Client: A loop methionine catches my eye at this site on the target, a sulfotransferase from Actinomycetes. I want to understand how a 79-residue minibinder fits around it.

The target sequence is: MVISDSARLLFVHVQKTGGSTIQRALEPALPDARQVKGIDRHAMLGGILRAEPDLTPYWTVGFVRNPWARMLSWFRMVERFRDTERDGTQVIERKNQFMQGVAESCPDFETFIMKGLDEWTRLQTPQVRYLTTRTRRADMIGRQETLEADLRAVFARFDLPWTPLKSVNVDKSRPDYHDEYTDAMRRRVESVFAKDIAVFGYSF

The starting binder is: MRFSEEDLAWIRGNLDVPIDDLLARYRRVGPPELFLQFSGYDRMTSRDLRRFARFLITGFGLTEEEVEELRENYPELMP

Computed backbone of the complex, before any changes:
């Protein structure tokens, strides 16, 4: 998450939606950028507002992504985590027991989709769950597929100076992700993320 | 009694946090966010989270509203 008290902005960071690029753009532009202490950086809107109720009037934004592309991005992060651990290379990010569990139980992408989503609650959690409460929805929901245009709109809303995004891991895997799915896997993701598909209008 | 010996033994065996810290996290963020943290941080499977949900309901005395919030957010964990 990124919070600015001066701008009264709350950015909710959904995993694997380009949020690292967004955070790297927002933090230099917002000198007072902060997080809620002791709360997961990927906390749901409901958890954030419960921990800090004074954030309730803040203008809230989050980003979403095509569920099939997002699942492949998750799995490739699991592959990188596994390769780093096998080689004994120093882990750049904090040791993550969740990633270790997924890496051990999901040796390939088909297992990740067909079994991993059932075994690991975080993997099956719809993106809409991060951006809604019983009474509220984020004020803006941007898309990873149009990340620069949508983020530029956020900057314009707060009169923030725009700097073109660095070429930071722009996911061009949409054609590549189609080839990674069997029909059974495609249908599995469609079923699990049916709420995201209905709300955001995604298709394979 | 809010906490059975069986439930306390399961918590001690499956969570690497003191019970008081667990209560503090629950009160701060609520059940939905707490499950997200444990599913992502403490290597809890969906099976472990179902056991944990029963512990929260019976041990912490969740309100009907809090139980419904869990069901709405994590229908796969609730009967």
């Amino acid at each position: 998450m990124v919070i600015s008290d001066s701008a009264r902005l709350l950015f909710v960071h959904v995993q694997k939606t380009g949020g690292s690029t967004i955070q790297r753009a927002l933090e230099p532009a917002l000198p007072d950028a902060r997080q809620v202490k002791g709360i997961d950086r990927h906390a749901m809107l409901g958890g954030i507002l419960r921990a800090e109720p004074d954030l309730t009037p803040y203008w809230t934004v989050g980003f979403v992504r095509n569920p099939w592309a997002r699942m492949l991005s998750w799995f490739r992060m699991v592959e990188r985590f596994r390769d780093t651990e096998r080689d004994g290379t120093q882990v750049i990010e904090r040791k993550n027991q969740f990633m270790q569990g997924v890496a051990e139980s999901c040796p390939d992408f088909e297992t990740f989709i067909m079994k991993g989503l059932d075994e690991w609650t975080r993997l099956q959690t719809p993106q809409v769950r991060y951006l809604t409460t019983r009474t509220r929805r984020a004020d803006m929901i941007g898309r990873q597929e149009t990340l620069e245009a949508d983020l530029r709109a956020v900057f314009a809303r707060f009169d923030l100076p725009w700097t073109p995004l660095k070429s930071v891991n722009v996911d061009k895997s949409r054609p590549d992700y189609h080839d990674e799915y069997t029909d059974a896997m495609r249908r599995r993701v469609e079923s699990v993320f049916a709420k995201d598909i209905a709300v955001f209008g995604y298709s394979f | 009694m809010r906490f059975s010996e069986e439930d306390l033994a399961w918590i001690r065996g499956n969570l690497d946090v003191p019970i008081d810290d667990l209560l503090a996290r629950y009160r701060r963020v609520g059940p939905p966010e707490l499950f997200l943290q444990f599913s992502g941080y403490d290597r809890m499977t969906s099976r472990d989270l179902r056991r944990f949900a029963r512990f929260l309901i019976t041990g912490f005395g969740l309100t009907e509203e809090e139980v419904e919030e869990l069901r709405e957010n994590y229908p796969e964990l609730m009967p």

Consultant: That is the target's Met44, which the binder meets with its third helix. The binder's second helix lies against target Ile39 and Ala51, its fourth against the acidic pair Asp118 and Glu119, and its fifth against Arg129 and Arg134. All structures and outcomes here are computed, not measured, with each effect on binding judged from a prediction model's assessment of the interface.

Client: The first round changes binder Gly59 to Ala. What happens?

Consultant: It is predicted to weaken binding greatly, so the starting design stays. Gly59, in the fourth helix, has no lasting contact with the target, yet the alanine variant cannot be placed reliably. The binder's own fold may lack room for a methyl group there, but the contacts offer no explanation.

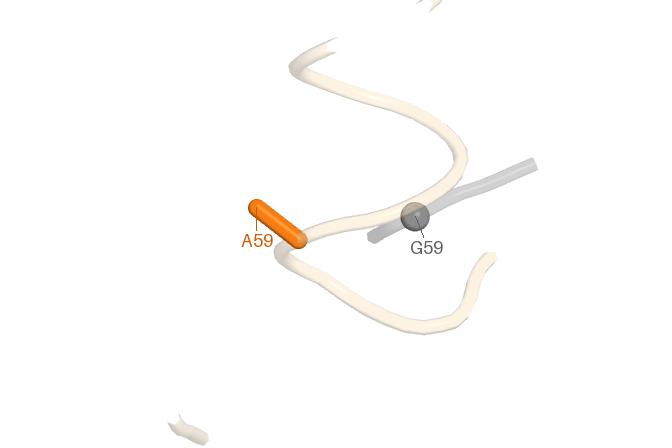
Binder Gly59 to Ala, with the old side chain gray and the new one orange; target residues, blue in close-ups, are too distant to appear here. Only one of the repeated predictions is pictured each time, with dashes for its possible hydrogen bonds; the text follows the consensus of the predictions, so the two can differ.

Client: What about Phe35 to Ile, in the binder's third helix?

Consultant: That comes out far ahead in the prediction and becomes the best design so far, so Ile35 is carried forward. Neither side chain holds a contact with the target, and the changes appear elsewhere. Binder Arg27 gains a backbone hydrogen bond to target Arg50, binder Asp42 forms a salt bridge with target Arg94, and binder Tyr74 settles against target Met44, while binder Arg43 leaves target Gly101. The smaller side chain may let the binder's helices sit in a more suitable arrangement.

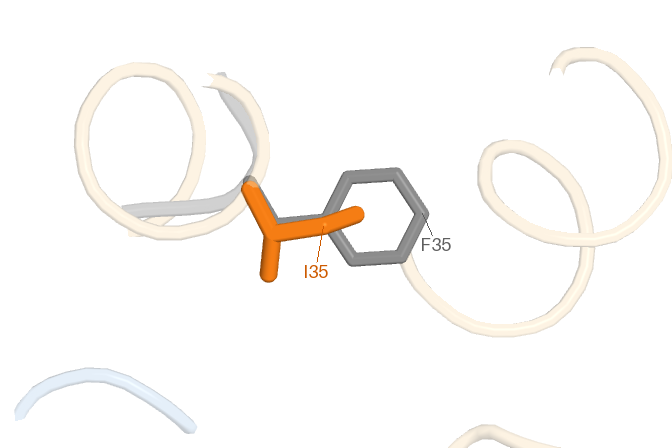
Binder Phe35 to Ile, with no target residue near enough to draw.

Client: How does binder Arg28 to Asp fare?

Consultant: It ranks far worse. From the second helix, Arg28 hydrogen bonds to the backbone of target Lys37 and rests against target Ala51, with which it also shares a backbone hydrogen bond. With aspartate, no dependable binding arrangement emerges. A short acidic side chain probably cannot replace a long hydrogen bond donor reaching for the target's backbone.

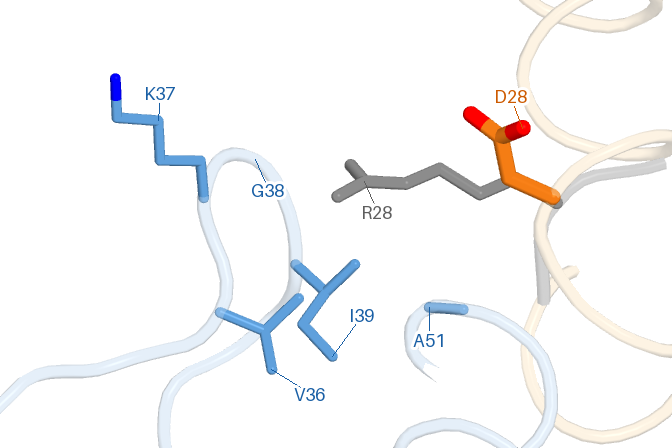
Binder Arg28 to Asp, overlaid on the earlier pose beside target Lys37, Ile39 and Ala51.

Client: And Ser46 to Arg, in the binder's fourth helix?

Consultant: Predicted binding is about the same, and the mutation is not kept. Serine hydrogen bonds to target Asp118, Glu119 and Thr121, mostly through their backbones. Arginine keeps backbone bonds to the first two, gives up Thr121, and lies along Asp118 in a salt bridge. Elsewhere, binder Asp42 loses its bridge to target Arg94. The gains and losses seem to cancel.

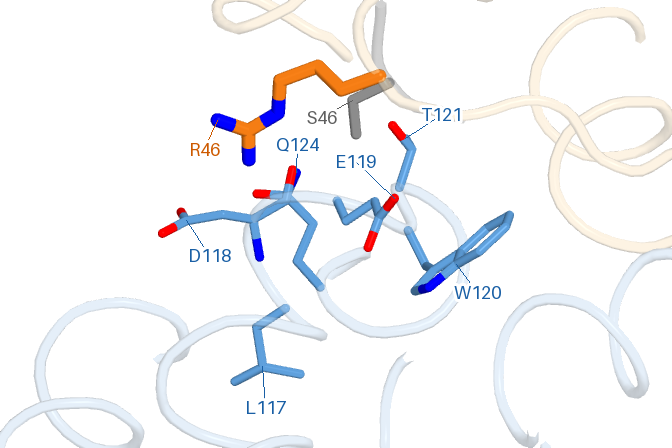
Binder Ser46 to Arg, with target Asp118, Glu119 and Thr121.

Client: Suppose binder Asn73 goes to Phe.

Consultant: This ranks about level with the best design so far, which stays. Asn73, in the fifth helix, leans on target Arg129 and hydrogen bonds to it through its own backbone. Phenylalanine preserves both contacts and reaches target Met44, a natural partner for an aromatic ring. However, binder Tyr74 loses its contact with that methionine, so one ring may simply be replacing another.

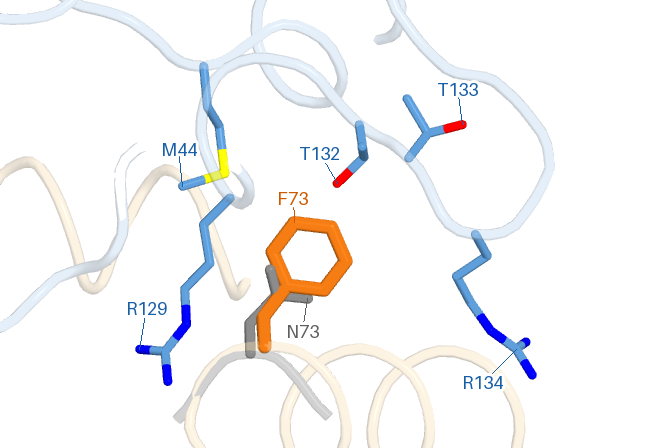
Binder Asn73 to Phe, with target Met44, Arg129 and Thr133.

Client: What does Val29 to Lys do in the binder's second helix?

Consultant: It is expected to hurt a great deal. Valine sits against target Ile39, one branched hydrocarbon on another, and the lysine variant finds no convincing position on the target. A long, charged side chain is probably a poor match for that small nonpolar contact.

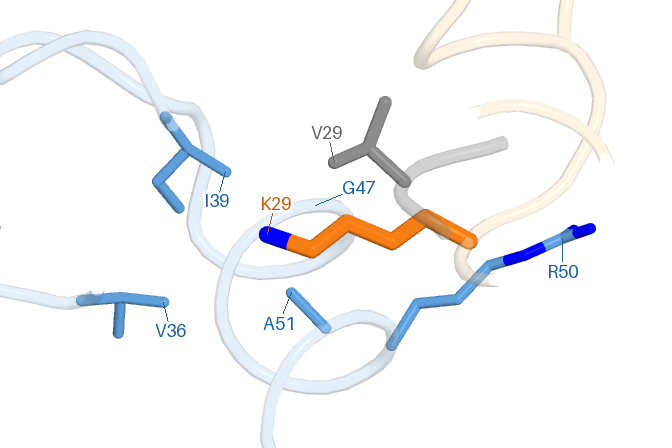
Binder Val29 to Lys, overlaid on the earlier pose near target Ile39, Arg50 and Ala51.

Client: This round combines three binder mutations: Ser46 to Arg, Leu49 to Ala and Asn73 to Phe.

Consultant: Together they come out far behind in the prediction. The binder adopts a different pose, in which Arg46 retains only a backbone hydrogen bond with target Glu119, and binder Phe73 lies against target Thr133 and Arg134. Leu49, in the binder's fourth helix, rests on target Thr121, which alanine hardly reaches. Since the other two mutations are each neutral alone, losing the leucine is a plausible cause, but this round does not isolate it.

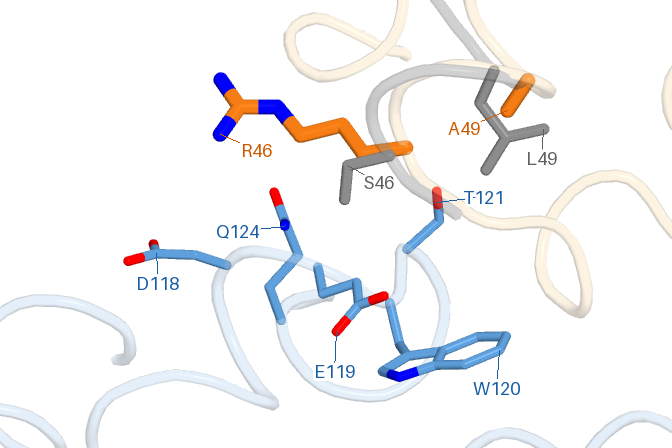
Binder Ser46 to Arg and Leu49 to Ala, with target Asp118, Glu119 and Thr121.

Client: What about binder Val29 to Tyr?

Consultant: Tyrosine is predicted to diminish binding sharply. The valine's contact with target Ile39 disappears, the binder sits differently, and the ring finds no stable partner on the target. Taken with the lysine result, this suggests that the position needs something compact as well as nonpolar.

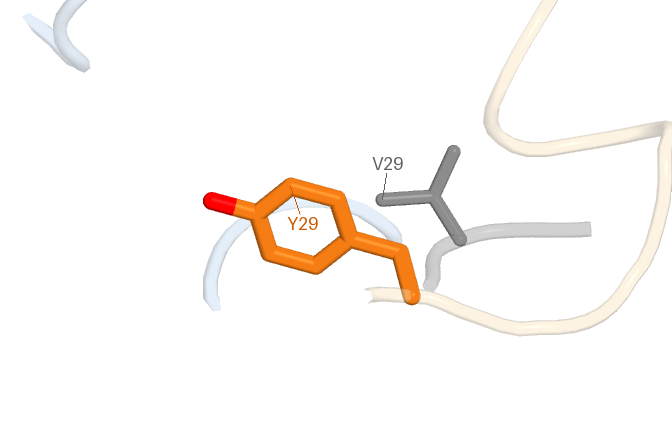
Binder Val29 to Tyr, with the old binder overlaid on the new pose and no target residue near enough to draw.

Client: How does binder Ser46 to Asp compare with the best design so far?

Consultant: It ranks far worse. In place of serine's hydrogen bonds to target Asp118, Glu119 and Thr121, there is no trustworthy model of the complex. Size alone is an unlikely reason, because the larger arginine is tolerated. More probably, the two target acids repel the added negative charge.

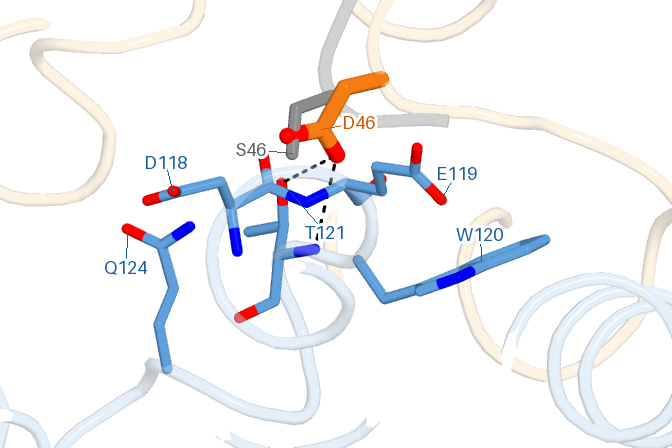
Binder Ser46 to Asp, with target Asp118, Glu119 and Thr121.

Client: And Tyr26 to Glu, in the binder's second helix?

Consultant: That is predicted to weaken binding. Tyrosine only grazes target Arg50, and glutamate makes no lasting contact. The binder shifts, and its Glu33 gains a salt bridge to target Arg50, but binder Arg27 and Arg28 lose their hydrogen bonds to target Arg50 and Lys37, respectively. The tyrosine may help position this helix so that its neighbors can reach their partners.

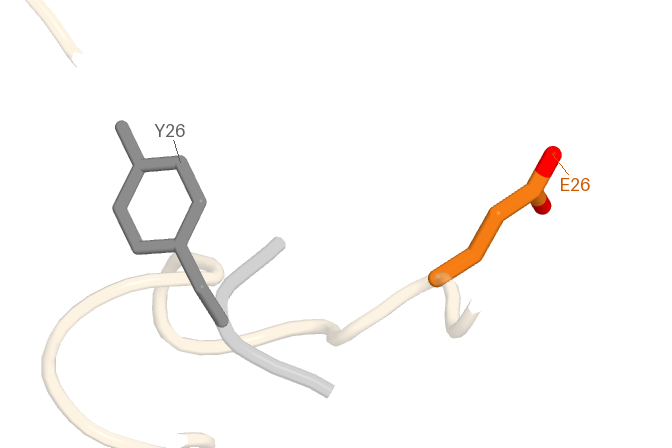
Binder Tyr26 to Glu, with the old binder overlaid on the new pose and no target residue within drawing range.

Client: What follows from Leu36 to Ala, in the binder's third helix?

Consultant: The mutation is expected to hurt badly. Leucine nestles against target Met44 and Tyr130, while its backbone hydrogen bonds to target Arg122. The alanine variant has no reliable placement. Its backbone could still make that bond in principle, so the likely loss is the hydrophobic bulk spanning the methionine and tyrosine.

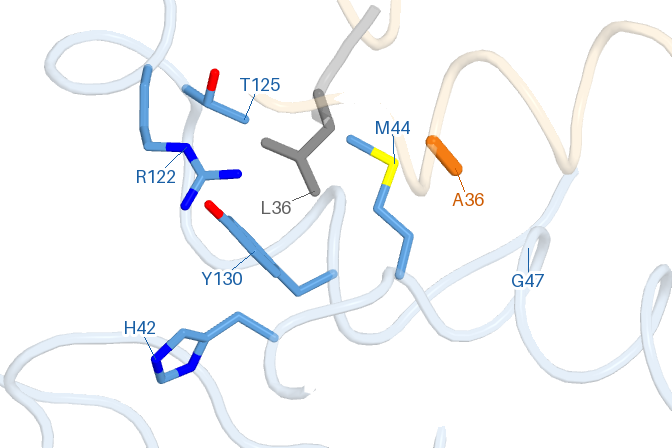
Binder Leu36 to Ala, overlaid on the earlier pose among target Met44, Arg122 and Tyr130.

Client: Does binder Asn73 to Tyr change anything?

Consultant: The ranking hardly moves, and the mutation is not carried forward. Tyrosine touches target Met44 and Arg129, and a hydrogen bond to the backbone of target Thr132 replaces the one to Arg129. Elsewhere, binder Glu65 gains a salt bridge with target Arg134 as binder Asp16 loses one with target Arg94. The position appears to accept either aromatic ring without a clear benefit from that change alone.

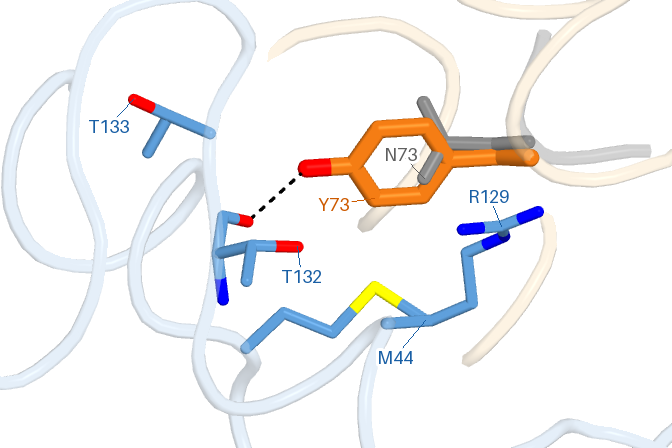
Binder Asn73 to Tyr, with target Met44, Arg129 and Thr132.

Client: Now take Arg28 to Lys, Val29 to Glu and Ser46 to Asn together in the binder.

Consultant: This set falls far behind in the prediction. The original residues engage target Lys37 and Ala51, Ile39, and the stretch around Glu119, respectively, while the variant cannot be positioned with any certainty. A charge facing target Ile39 would fit the earlier trouble at binder position 29, but any of the three mutations could contribute.

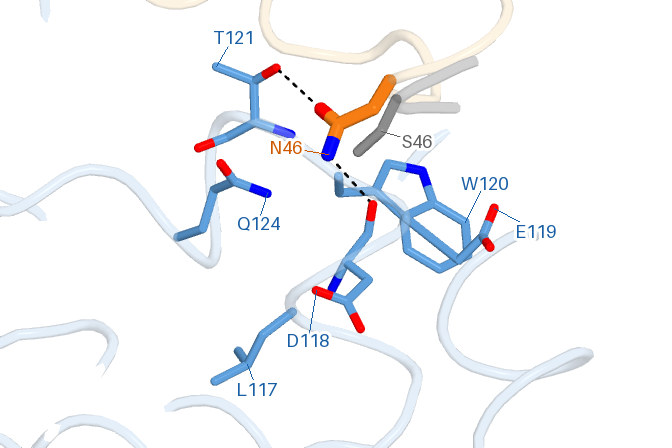
Binder Ser46 to Asn, with target Asp118, Glu119 and Thr121.

Client: What about Asp42 to Ala, Ser46 to Arg and Asn73 to Phe together in the binder?

Consultant: The combination is predicted to strengthen binding, and all three join Ile35 in the best design so far. Binder position 42, in a loop, gives up its salt bridge to target Arg94, and the alanine just brushes target Gln97 and Phe98. Binder Arg46 trades serine's bonds to target Thr121 for a salt bridge with target Asp118. Binder Phe73 loses the hydrogen bond to target Arg129 but lies across that residue, Met44 and Thr133.

Elsewhere, binder Arg43 regains target Gly101, binder Glu72 rests on target Arg134, and binder Glu76 hydrogen bonds to target Gln124. Arg46 and Phe73 are each neutral alone, but Ala42 has no round to itself, so the credit belongs to the set.

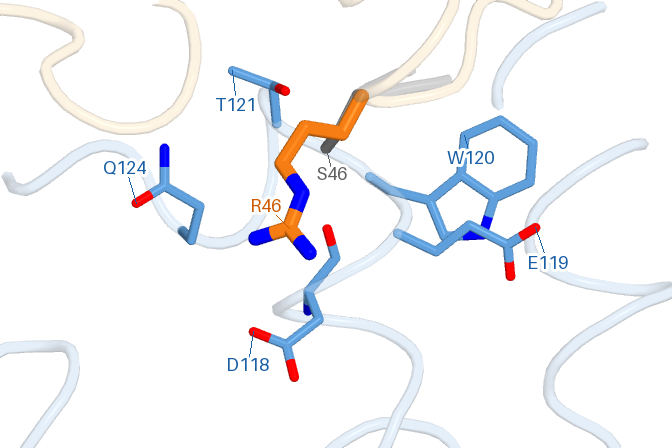
Binder Ser46 to Arg, with target Asp118, Glu119, Trp120 and Thr121.

Client: On that design, how do binder Tyr26 to Glu, Arg28 to Phe and Arg43 to His fare together?

Consultant: They rank far worse, with no credible bound arrangement. Before the change, binder Tyr26 makes a backbone hydrogen bond to target Arg50, and binder Arg28 engages target Lys37, Ile39 and Ala51. Arg43, in a binder loop, lies along target Gln97, Gly101 and Trp120 and pairs with target Glu104. Neither phenylalanine nor histidine offers arginine's reach and dependable positive charge, and Glu26 alone is already expected to hurt, but their shares cannot be separated.

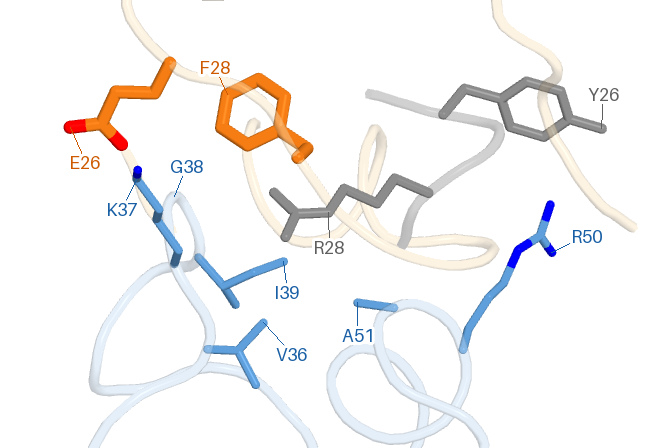
Binder Arg28 to Phe and Tyr26 to Glu, overlaid on the earlier pose near target Lys37, Ile39, Arg50 and Ala51.

Client: What does binder Leu36 to Ala do on this newer background?

Consultant: Again it is predicted to diminish binding severely. Here the leucine presses against target Arg122 as well as Met44 and Tyr130, and with alanine the binder has no well-defined place on the target. The contacts added elsewhere apparently cannot compensate.

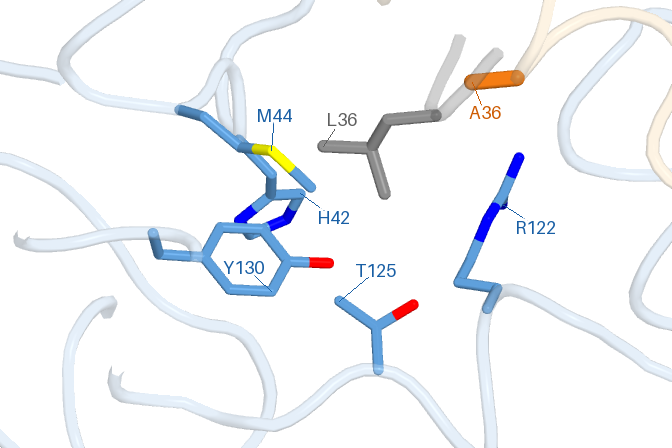
Binder Leu36 to Ala, with target Met44, Arg122 and Tyr130.

Client: And binder Leu36 to Ile?

Consultant: It comes out far behind in the prediction, despite the similar chemistry. Isoleucine keeps the contacts with target Met44 and Arg122, including the backbone hydrogen bond, but touches target Thr125 in place of Tyr130. It has leucine's size but branches closer to the backbone, which suggests that shape, and perhaps reaching that tyrosine, matters as well as hydrophobicity.

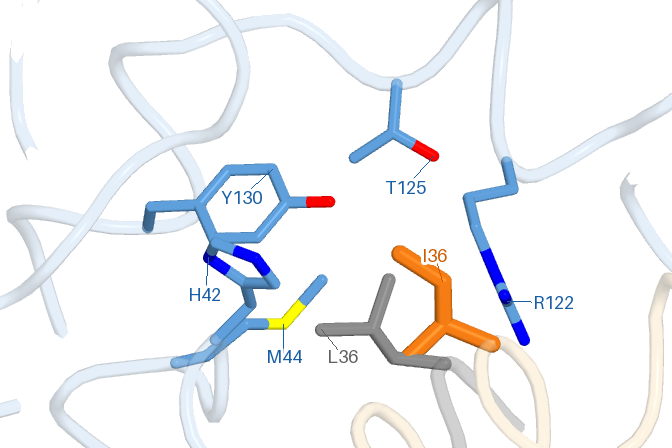
Binder Leu36 to Ile, with target Met44, Arg122, Thr125 and Tyr130.

Client: What about Pro32 to Thr, in the binder's third helix?

Consultant: No real change in binding is expected, so proline stays. Both residues only skim target Met44, and the one contact lost elsewhere is the close fit of binder Glu72 against target Arg134. The interface seems to depend little on which of the two is present.

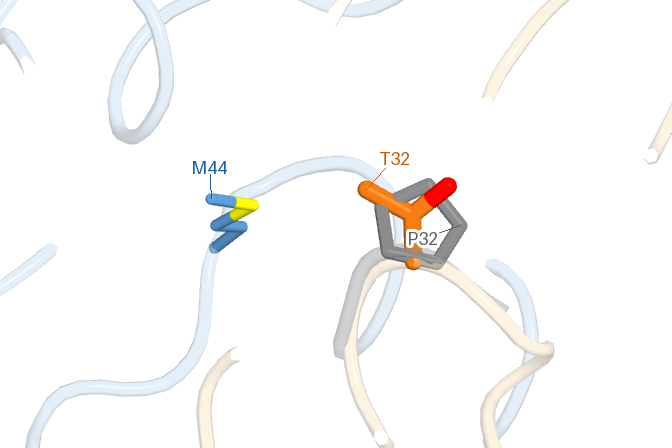
Binder Pro32 to Thr, with target Met44.

Client: Which design is best overall?

Consultant: The one carrying Phe35 to Ile, Asp42 to Ala, Ser46 to Arg and Asn73 to Phe. It ranks far better than the start, and its interface is predicted with confidence.

Its sequence is: MRFSEEDLAWIRGNLDVPIDDLLARYRRVGPPELILQFSGYARMTRRDLRRFARFLITGFGLTEEEVEELREFYPELMP

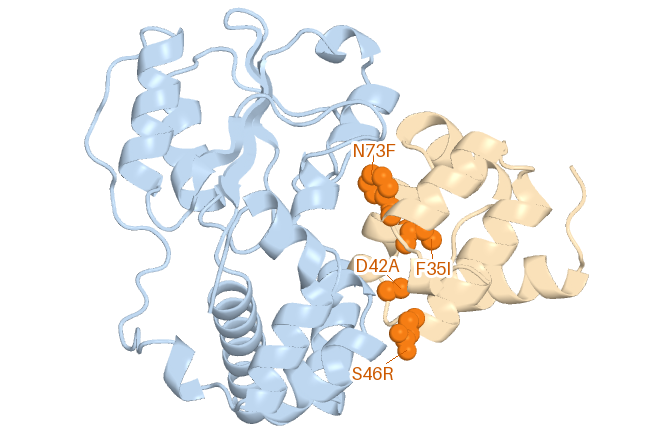
The whole final complex, with the target pale blue, the binder pale orange and the side chains that differ from the start as orange spheres.

Client: So what does this target want from a binder?

Consultant: The predictions favor closely fitted nonpolar contacts: leucine at binder position 36 against target Met44 and Tyr130, and a compact valine at 29 against target Ile39. Beside that valine, they favor arginine at 28, reaching the backbone of target Lys37. Binder position 46, facing target Asp118 and Glu119, takes a hydrogen bond donor, either serine or arginine. Binder Arg43 near target Glu104 and binder Leu49 on target Thr121 look worth keeping, though that evidence comes only from combined mutations. Likewise, binder Ala42, Arg46 and Phe73 are favored as a group.

Binder side chains with little or no target contact count too, with isoleucine preferred to phenylalanine at 35, glycine to alanine at 59, and tyrosine to glutamate at 26. At the interface, the predictions argue against an acid at binder position 28 or 46, a charged or bulky residue at 29, and a shorter or differently branched side chain at 36.